# Side-chain changes in a minibinder against a clostridial HPr domain

The target was an HPr domain-containing protein from Clostridia.

Target sequence: MLTKQVDSRERVFRPIPISYLIQTANQFDCDIFVTSDKYTANVKQYDEVKNLRMTGFLTFYFKGSDELEAEDRIQKILWEDNEG

Starting binder sequence: SSLEEQLYRALRKGFSSKRRKAIAIQARRELKREGIDVSPAEIRRRVEEKKEEWIKGDVEWLLSVFEENGGLSFDLEELEREP

Folding the sequences together gives this model.
Amino acid sequence: MLTKQVDSRERVFRPIPISYLIQTANQFDCDIFVTSDKYTANVKQYDEVKNLRMTGFLTFYFKGSDELEAEDRIQKILWEDNEG
Amino acid sequence: SSLEEQLYRALRKGFSSKRRKAIAIQARRELKREGIDVSPAEIRRRVEEKKEEWIKGDVEWLLSVFEENGGLSFDLEELEREP
Repeated sequence: MLTKQVDSRERVFRPIPISYLIQTANQFDCDIFVTSDKYTANVKQYDEVKNLRMTGFLTFYFKGSDELEAEDRIQKILWEDNEG
Repeated sequence: SSLEEQLYRALRKGFSSKRRKAIAIQARRELKREGIDVSPAEIRRRVEEKKEEWIKGDVEWLLSVFEENGGLSFDLEELEREP
């Protein structure tokens, strides 16, 4: 299981539509969840993500055979900033 | 037109077969949970309903991001493209 923590106040999300995030997450077999102080949302479920307030300290969880690919892709669409 | 209308138009233009497929997956899960027969016609009906809900929800989300970030500009062409 991969766990990635992000402070959204320090690393601003790209202004992408929620539907794009959902579309991307549904390409992977692994479970994908995001947790904030108030909510845990299944990233494959539109209403859960919409109700989750994507601010503050966030923790993403990826569990499955394709968790590495899913984590890489989700990170890229949310922040795109590969400062390598 | 307003920023809200511009976002709506861009998101409708960019609505992709991949997003439609993602909606169909969610619609199928919901129909099974409700005990409703999962038929192609019922899935299509749910997909059309959810398409509008997702586009409107995306507009609300992007507007809230715009307000929170003090007028961060959007790339409307990026929203119109199928990722």

Nothing was measured at the bench: all structures and all effects on binding are a model's predictions.

## Trp54→Tyr/Asp58→His

After Trp54→Tyr/Asp58→His, the predicted affinity was lower than that of the starting design, which remained the template, the best design so far. In binder helix 3, Trp54 had rested against target Ser19, Ile22 and Tyr46, while Asp58 hydrogen-bonded to the target's Ile18 and Ser19 backbone and its Ser19 and Tyr46 side chains. The variant docked differently, with Tyr54 against target Pro15 and Glu80, and His58 against target Arg14 and Pro15. Either change could have undone the original fit.

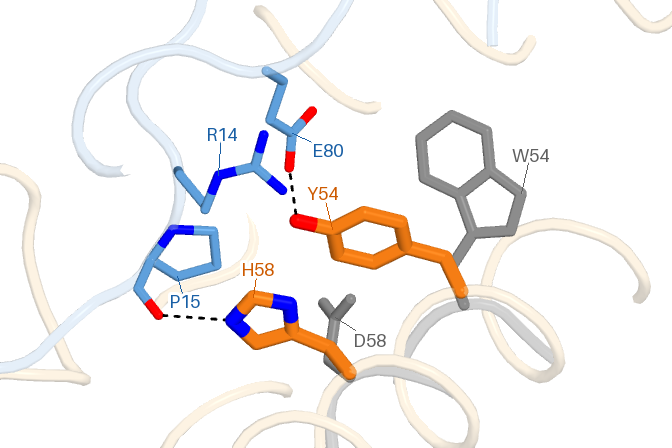
Trp54→Tyr/Asp58→His near target Arg14, Pro15 and Glu80, with the old binder laid onto the new pose (old side chains gray, new ones orange, target residues blue). The close-ups each come from a single predicted structure, whose polar contacts are dashed; some don't hold up in repeat predictions, and the text doesn't count them.

## Lys18→Asn

With Lys18→Asn in place, the modelled binder engaged the target better than the template did, and the change was kept. This helix 2 position touched target Gln23 both before and after, so its own contacts do not explain the gain. Its binder neighbor Arg19 now hydrogen-bonded to Gln23, which the shorter, neutral asparagine may have made easier.

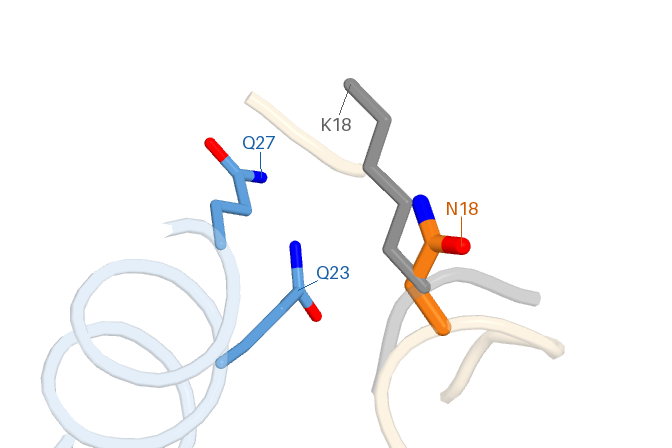
Lys18→Asn beside target Gln23 and Gln27.

## Arg19→Lys/Ala22→Tyr

Per the model, Arg19→Lys/Ala22→Tyr probably lowered affinity a great deal. In the template, Arg19 bonded to target Gln23, and Ala22 only grazed target Ile22, Gln23 and Asn26. The variant shifted to another pose, placing Lys19 on target Arg14 and Pro15 and Tyr22 on target Val12. A tyrosine ring may not fit where the two helices approach, although its effect was not separated from the lysine's.

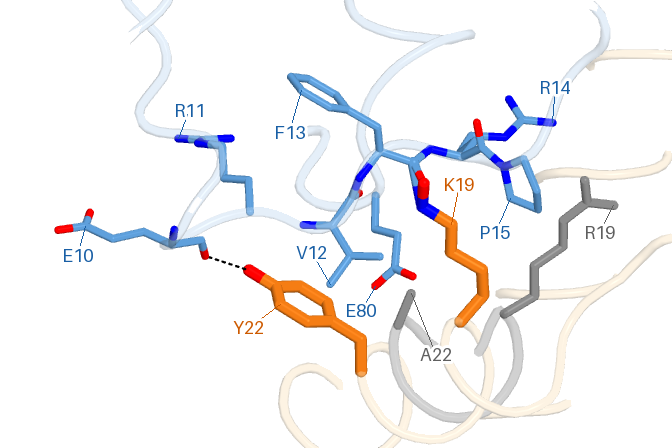
Arg19→Lys/Ala22→Tyr near target Val12, Arg14 and Pro15, with the old binder laid onto the new pose.

## Arg19→Leu/Gln26→Ser

With Arg19→Leu/Gln26→Ser, the design likely ranked below the template as a binder. Leu19 lay against target Ser19 and Gln23, but a hydrocarbon side chain cannot replace arginine's hydrogen bond. Binder Gln26 had reached target Gln45 and bonded to the Tyr46 backbone, whereas the shorter serine made no lasting contact. Helix 2 thus gave up polar links at both positions, and new bonds from the binder's backbone at Leu79 and Arg81 to target Tyr20 apparently did not compensate.

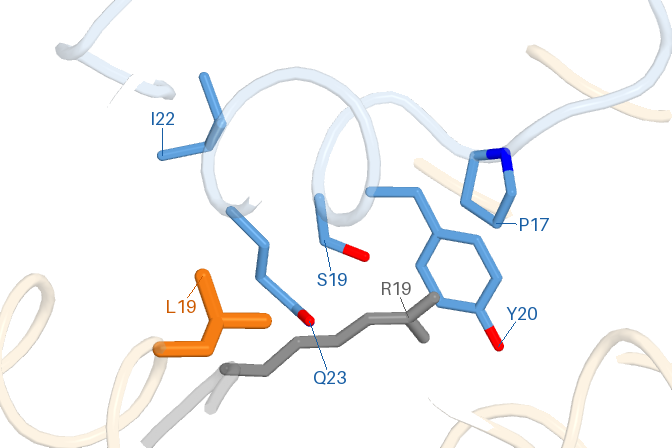
Arg19→Leu beside target Ser19, Tyr20 and Gln23.

## Leu79→Phe

Our model suggested that Leu79→Phe had little effect on recognition of the target, so the template kept leucine. Both side chains, in binder helix 4, sat against target Pro17. A proline ring offers a nonpolar surface to aliphatic and aromatic partners alike, and the larger phenylalanine found no additional partner.

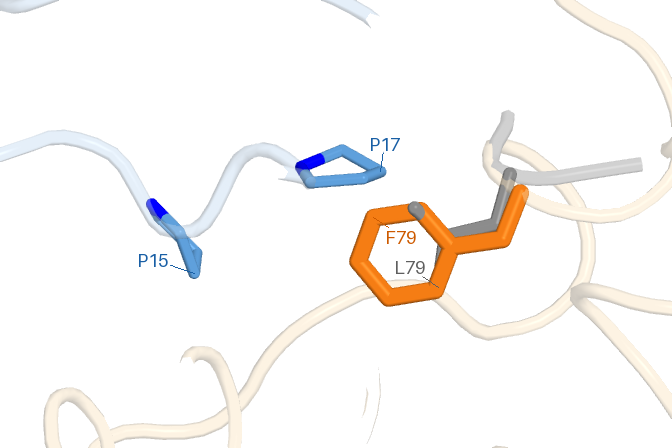
Leu79→Phe beside target Pro15 and Pro17.

## Glu60→Gln/Leu79→Trp

The prediction was that, should Glu60→Gln/Leu79→Trp be made, recognition would deteriorate sharply. Binder Glu60 had formed a salt bridge with target Lys50, and Leu79 had covered target Pro17. The variant could not be placed reliably, leaving no new contacts to inspect. Loss of the negative charge, the bulk of tryptophan, or both could have been responsible.

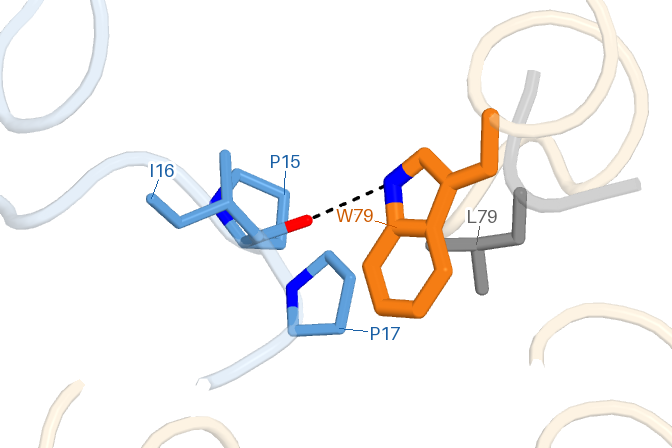
Leu79→Trp with target Pro15, Ile16 and Pro17.

## Pro83→Tyr

After Pro83→Tyr, the computed affinity was much lower. The binder's terminal proline had leaned on target Tyr20; tyrosine instead met target Pro17 and hydrogen-bonded to Ser19. Elsewhere, binder Leu11 left target Pro17, Arg19 lost its bond to target Gln23, and Glu53 came near the similarly charged target Asp47. The new hydrogen bond seems to have been poor compensation for this wider disturbance.

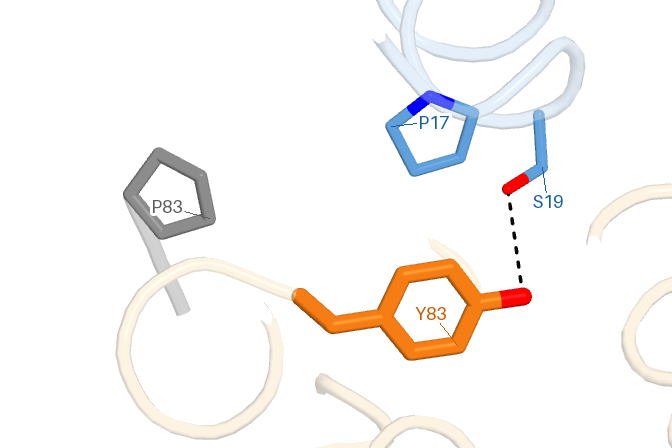
Pro83→Tyr near target Pro17 and Ser19, with the old binder laid onto the new pose.

## Ser16→His

With Ser16→His in place, the binder was predicted to engage the target about as well as the template, and the change was not kept. Ser16, in a binder loop, had only brushed target Gln23, and histidine found no stable partner. Binder Arg19 also stopped packing against Gln23, at no evident cost. Position 16 probably lay too near the rim to matter much.

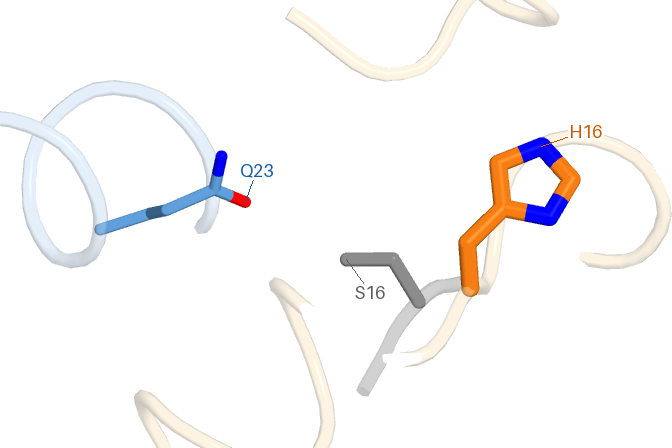
Ser16→His near target Gln23.

## Ala22→Gln

According to the model, Ala22→Gln probably caused a large drop in affinity. Locally it looked attractive: where alanine had hardly reached the target, glutamine pressed against target Gln23 and Asn26 and hydrogen-bonded to the latter. However, binder Asn18 and Arg19 lost their packing against Gln23, and Trp54 lost target Ile22. The longer side chain may have acted as a wedge between the helices, a reading consistent with the earlier tyrosine variant.

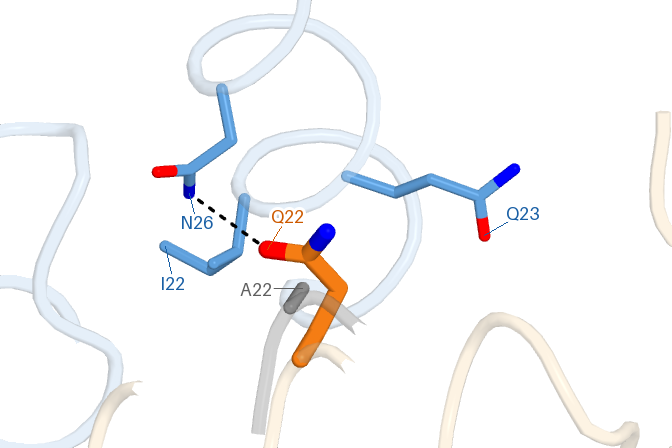
Ala22→Gln facing target Ile22, Gln23 and Asn26.

## Ile25→Ala/Trp61→Tyr

With Ile25→Ala/Trp61→Tyr, the variant likely ranked alongside the template as a binder, and neither change was adopted. Binder position 25 skimmed target Asn26 with either side chain. Tyr61 preserved tryptophan's packing against target Ile18 and Met54 but lacked its hydrogen bond to the Ile16 backbone, while binder Arg29 gained a bond to target Gln45. An aromatic ring at 61 may have been enough, though gains and losses could also have cancelled.

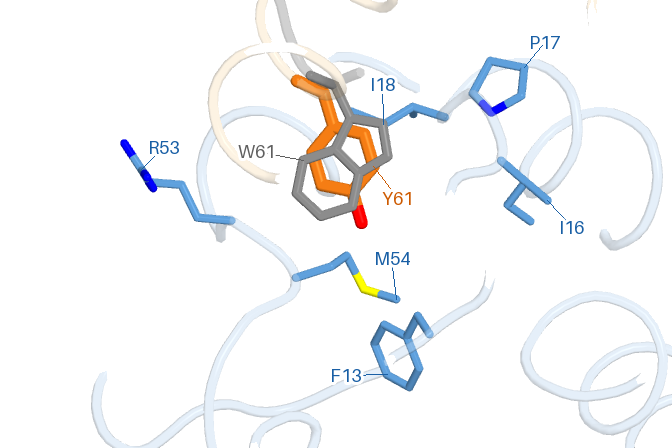
Trp61→Tyr among target Phe13, Ile16, Ile18 and Met54.

## Asp58→Trp

Our model suggested that Asp58→Trp severely hindered recognition, and it yielded no trustworthy bound arrangement. Binder Asp58 had bonded to the backbone of target Ile18 and Ser19, at the start of a helix, and to the Ser19 and Tyr46 side chains. A helix's first turn exposes backbone NH groups, which suit a small, negatively charged acceptor. Tryptophan cannot cap a helix that way and was probably too large as well.

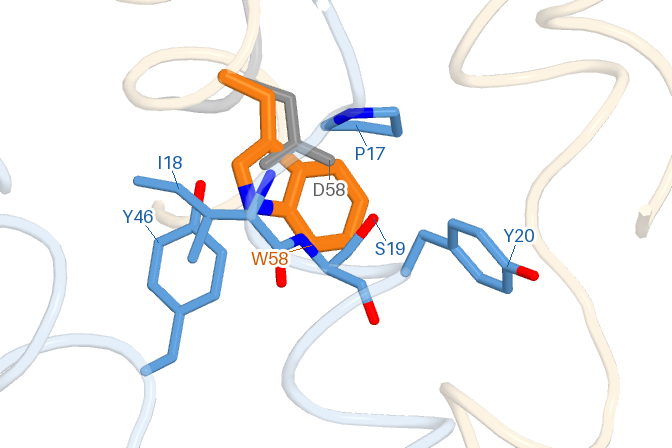
Asp58→Trp near target Ile18, Ser19 and Tyr46, with the variant laid onto the earlier design's pose.

## Glu30→Asp/Phe74→Gln

Were Glu30→Asp/Phe74→Gln made, recognition was expected to worsen greatly. Shortening binder Glu30 withdrew a negative charge from beside target Asp47, which would ordinarily be harmless or helpful. In a binder loop, Gln74 lost the contact that phenylalanine had made with target Pro15, although binder Phe66 now touched that proline. Losing the nonpolar ring is the more plausible cause, but neither change was tried alone.

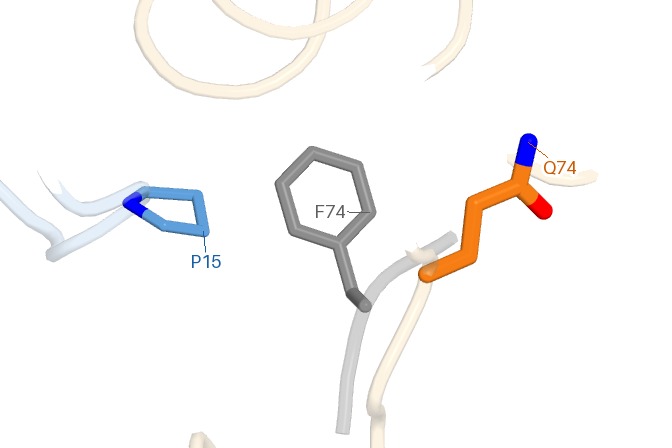
Phe74→Gln near target Pro15.

## Trp54→Tyr

After Trp54→Tyr alone, the predicted affinity was far lower, and the model could not settle on a dependable pose. Binder Asp58 was present this time, so replacing the tryptophan was damaging in itself. Its broad indole had spanned target Ser19, Ile22 and Tyr46, a surface that tyrosine's single ring and polar tip probably covered less well.

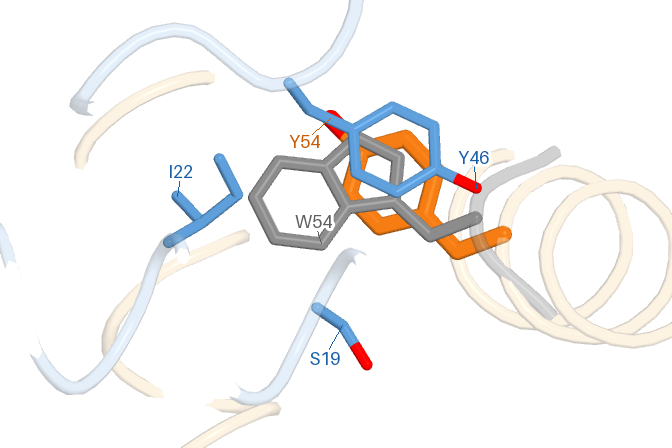
Trp54→Tyr with target Ser19, Ile22 and Tyr46.

## Glu82→Leu

With Glu82→Leu in place, predicted engagement of the target was better, and this variant became the template. Glu82, in the binder's tail, had made no persistent contact, whereas leucine settled against target Pro17 and Tyr20. A charged glutamate tends to stay in water, while leucine benefits from burial against such rings. The gain probably came from extending the nonpolar interface through a previously idle position.

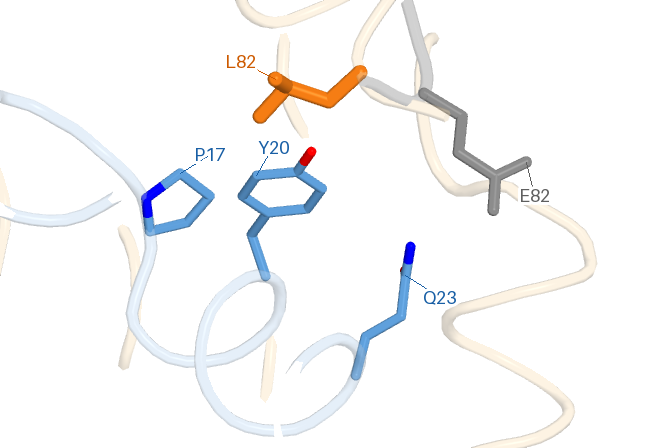
Glu82→Leu beside target Pro17, Tyr20 and Gln23.

## Arg19→Glu

Per the model, Arg19→Glu probably reduced affinity steeply. Glutamate still touched target Ser19 and Gln23, but the side-chain and backbone hydrogen bonds from position 19 to Gln23 were gone. Farther along helix 2, binder Arg29 lost its bonds to target Asn26 and the Lys44 backbone. These polar losses apparently outweighed any relief from binder Glu30 parting from target Asp47.

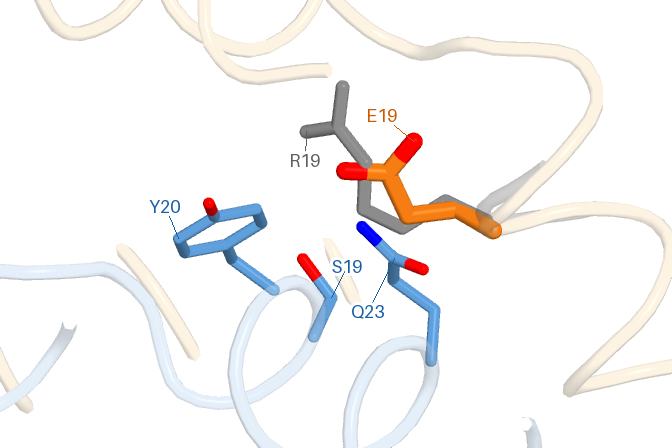
Arg19→Glu beside target Ser19, Tyr20 and Gln23.

## Leu11→Val/Val65→Leu

With Leu11→Val/Val65→Leu, the design likely ranked above the template as a binder, and both changes were carried forward. In helix 1, the shorter Val11 no longer reached target Pro17. In helix 3, Leu65 met target Phe13, where valine had met Pro15. Binder Leu62 also left Pro17, while Leu79 regained it. Leucine's longer reach toward an aromatic ring may explain the improvement, but the credit belongs to the pair.

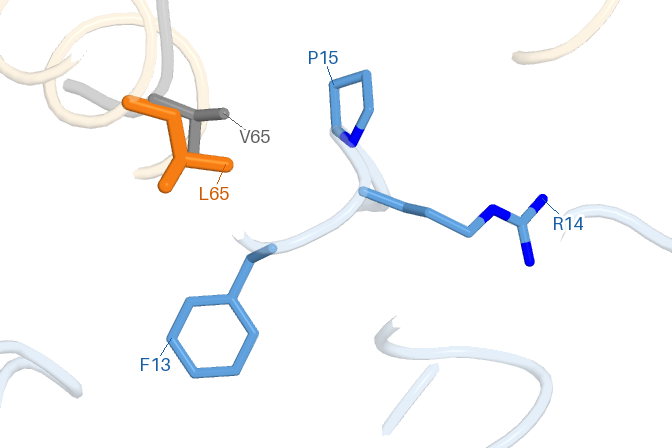
Val65→Leu beside target Phe13, Arg14 and Pro15.

## Arg19→Thr

Our model suggested that Arg19→Thr left recognition essentially unaffected, and arginine stayed in the template. Threonine gave up the packing against target Ser19 and Gln23 but still hydrogen-bonded to Gln23. Binder Asn18 and Ala22 lost contact with Gln23, and Asn69 with target Val12, while Leu82 picked up target Ile16. Positive charge therefore seemed dispensable at 19. The bond to Gln23 may matter more, since the poorer lysine, leucine and glutamate variants all lacked it, though the first two carried another change.

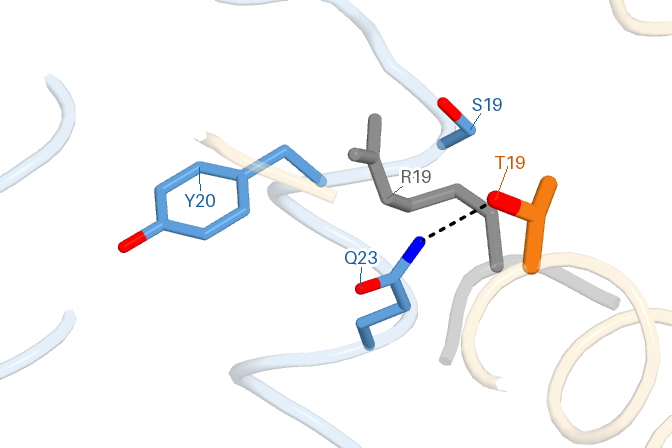
Arg19→Thr beside target Ser19, Tyr20 and Gln23.

## Trp54→Phe

Should Trp54→Phe be made, the model indicated, recognition would deteriorate badly. Phenylalanine retained target Ser19 and Tyr46 but lost Ile22 and the backbone hydrogen bond to Tyr46. Binder Ala22, Ile25 and Gln26 lost their packing too, and binder Glu53 gained bonds to target Tyr46 and Lys50 while approaching the negative Asp47. As both single-ring replacements fared poorly, tryptophan's size and shape probably counted for more than aromatic character alone.

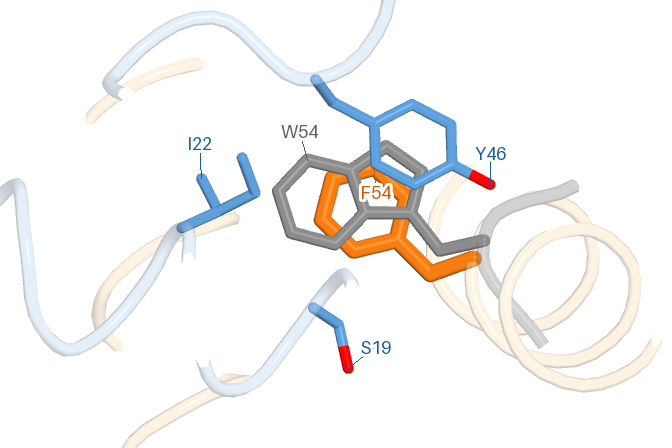
Trp54→Phe with target Ser19, Ile22 and Tyr46.

## The final design: Leu11→Val/Lys18→Asn/Val65→Leu/Glu82→Leu

The best design overall combined these four changes. It was predicted to bind far better than the starting design, and its interface was modelled with confidence.

Final binder sequence: SSLEEQLYRAVRKGFSSNRRKAIAIQARRELKREGIDVSPAEIRRRVEEKKEEWIKGDVEWLLSLFEENGGLSFDLEELERLP

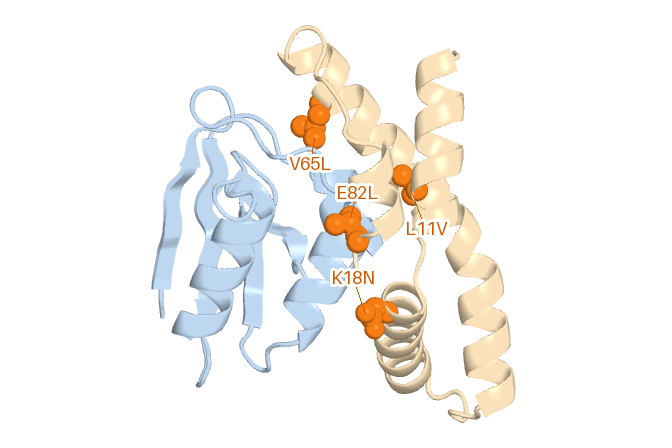
The final complex, with the target pale blue, the binder pale orange and the side chains that differ from the start as orange spheres.

## What this target wants from a binder

The predictions favor an interface anchored by binder helix 3, with tryptophan at 54 spanning target Ser19, Ile22 and Tyr46, and aspartate at 58 capping the target helix at Ile18 and Ser19. Every replacement tried at either position fared worse.

Around the target's Phe13 to Tyr20 stretch, they favor nonpolar binder side chains: leucine at 82, leucine at 65 together with valine at 11, an aromatic ring at 61, leucine or phenylalanine at 79, and proline at 83. Binder Phe74 against target Pro15, and Glu60 opposite target Lys50, also look worth keeping, though that evidence came from paired changes.

Along binder helix 2, they favor a close, polar fit, with asparagine at 18, arginine or threonine at 19 to hydrogen-bond with target Gln23, and probably glutamine at 26 to reach the target's Tyr46 backbone. They argue against glutamate at 19, bulk in place of Ala22, and tyrosine at 83. At those last two positions, a new hydrogen bond came with the loss of established contacts elsewhere and much weaker predicted binding.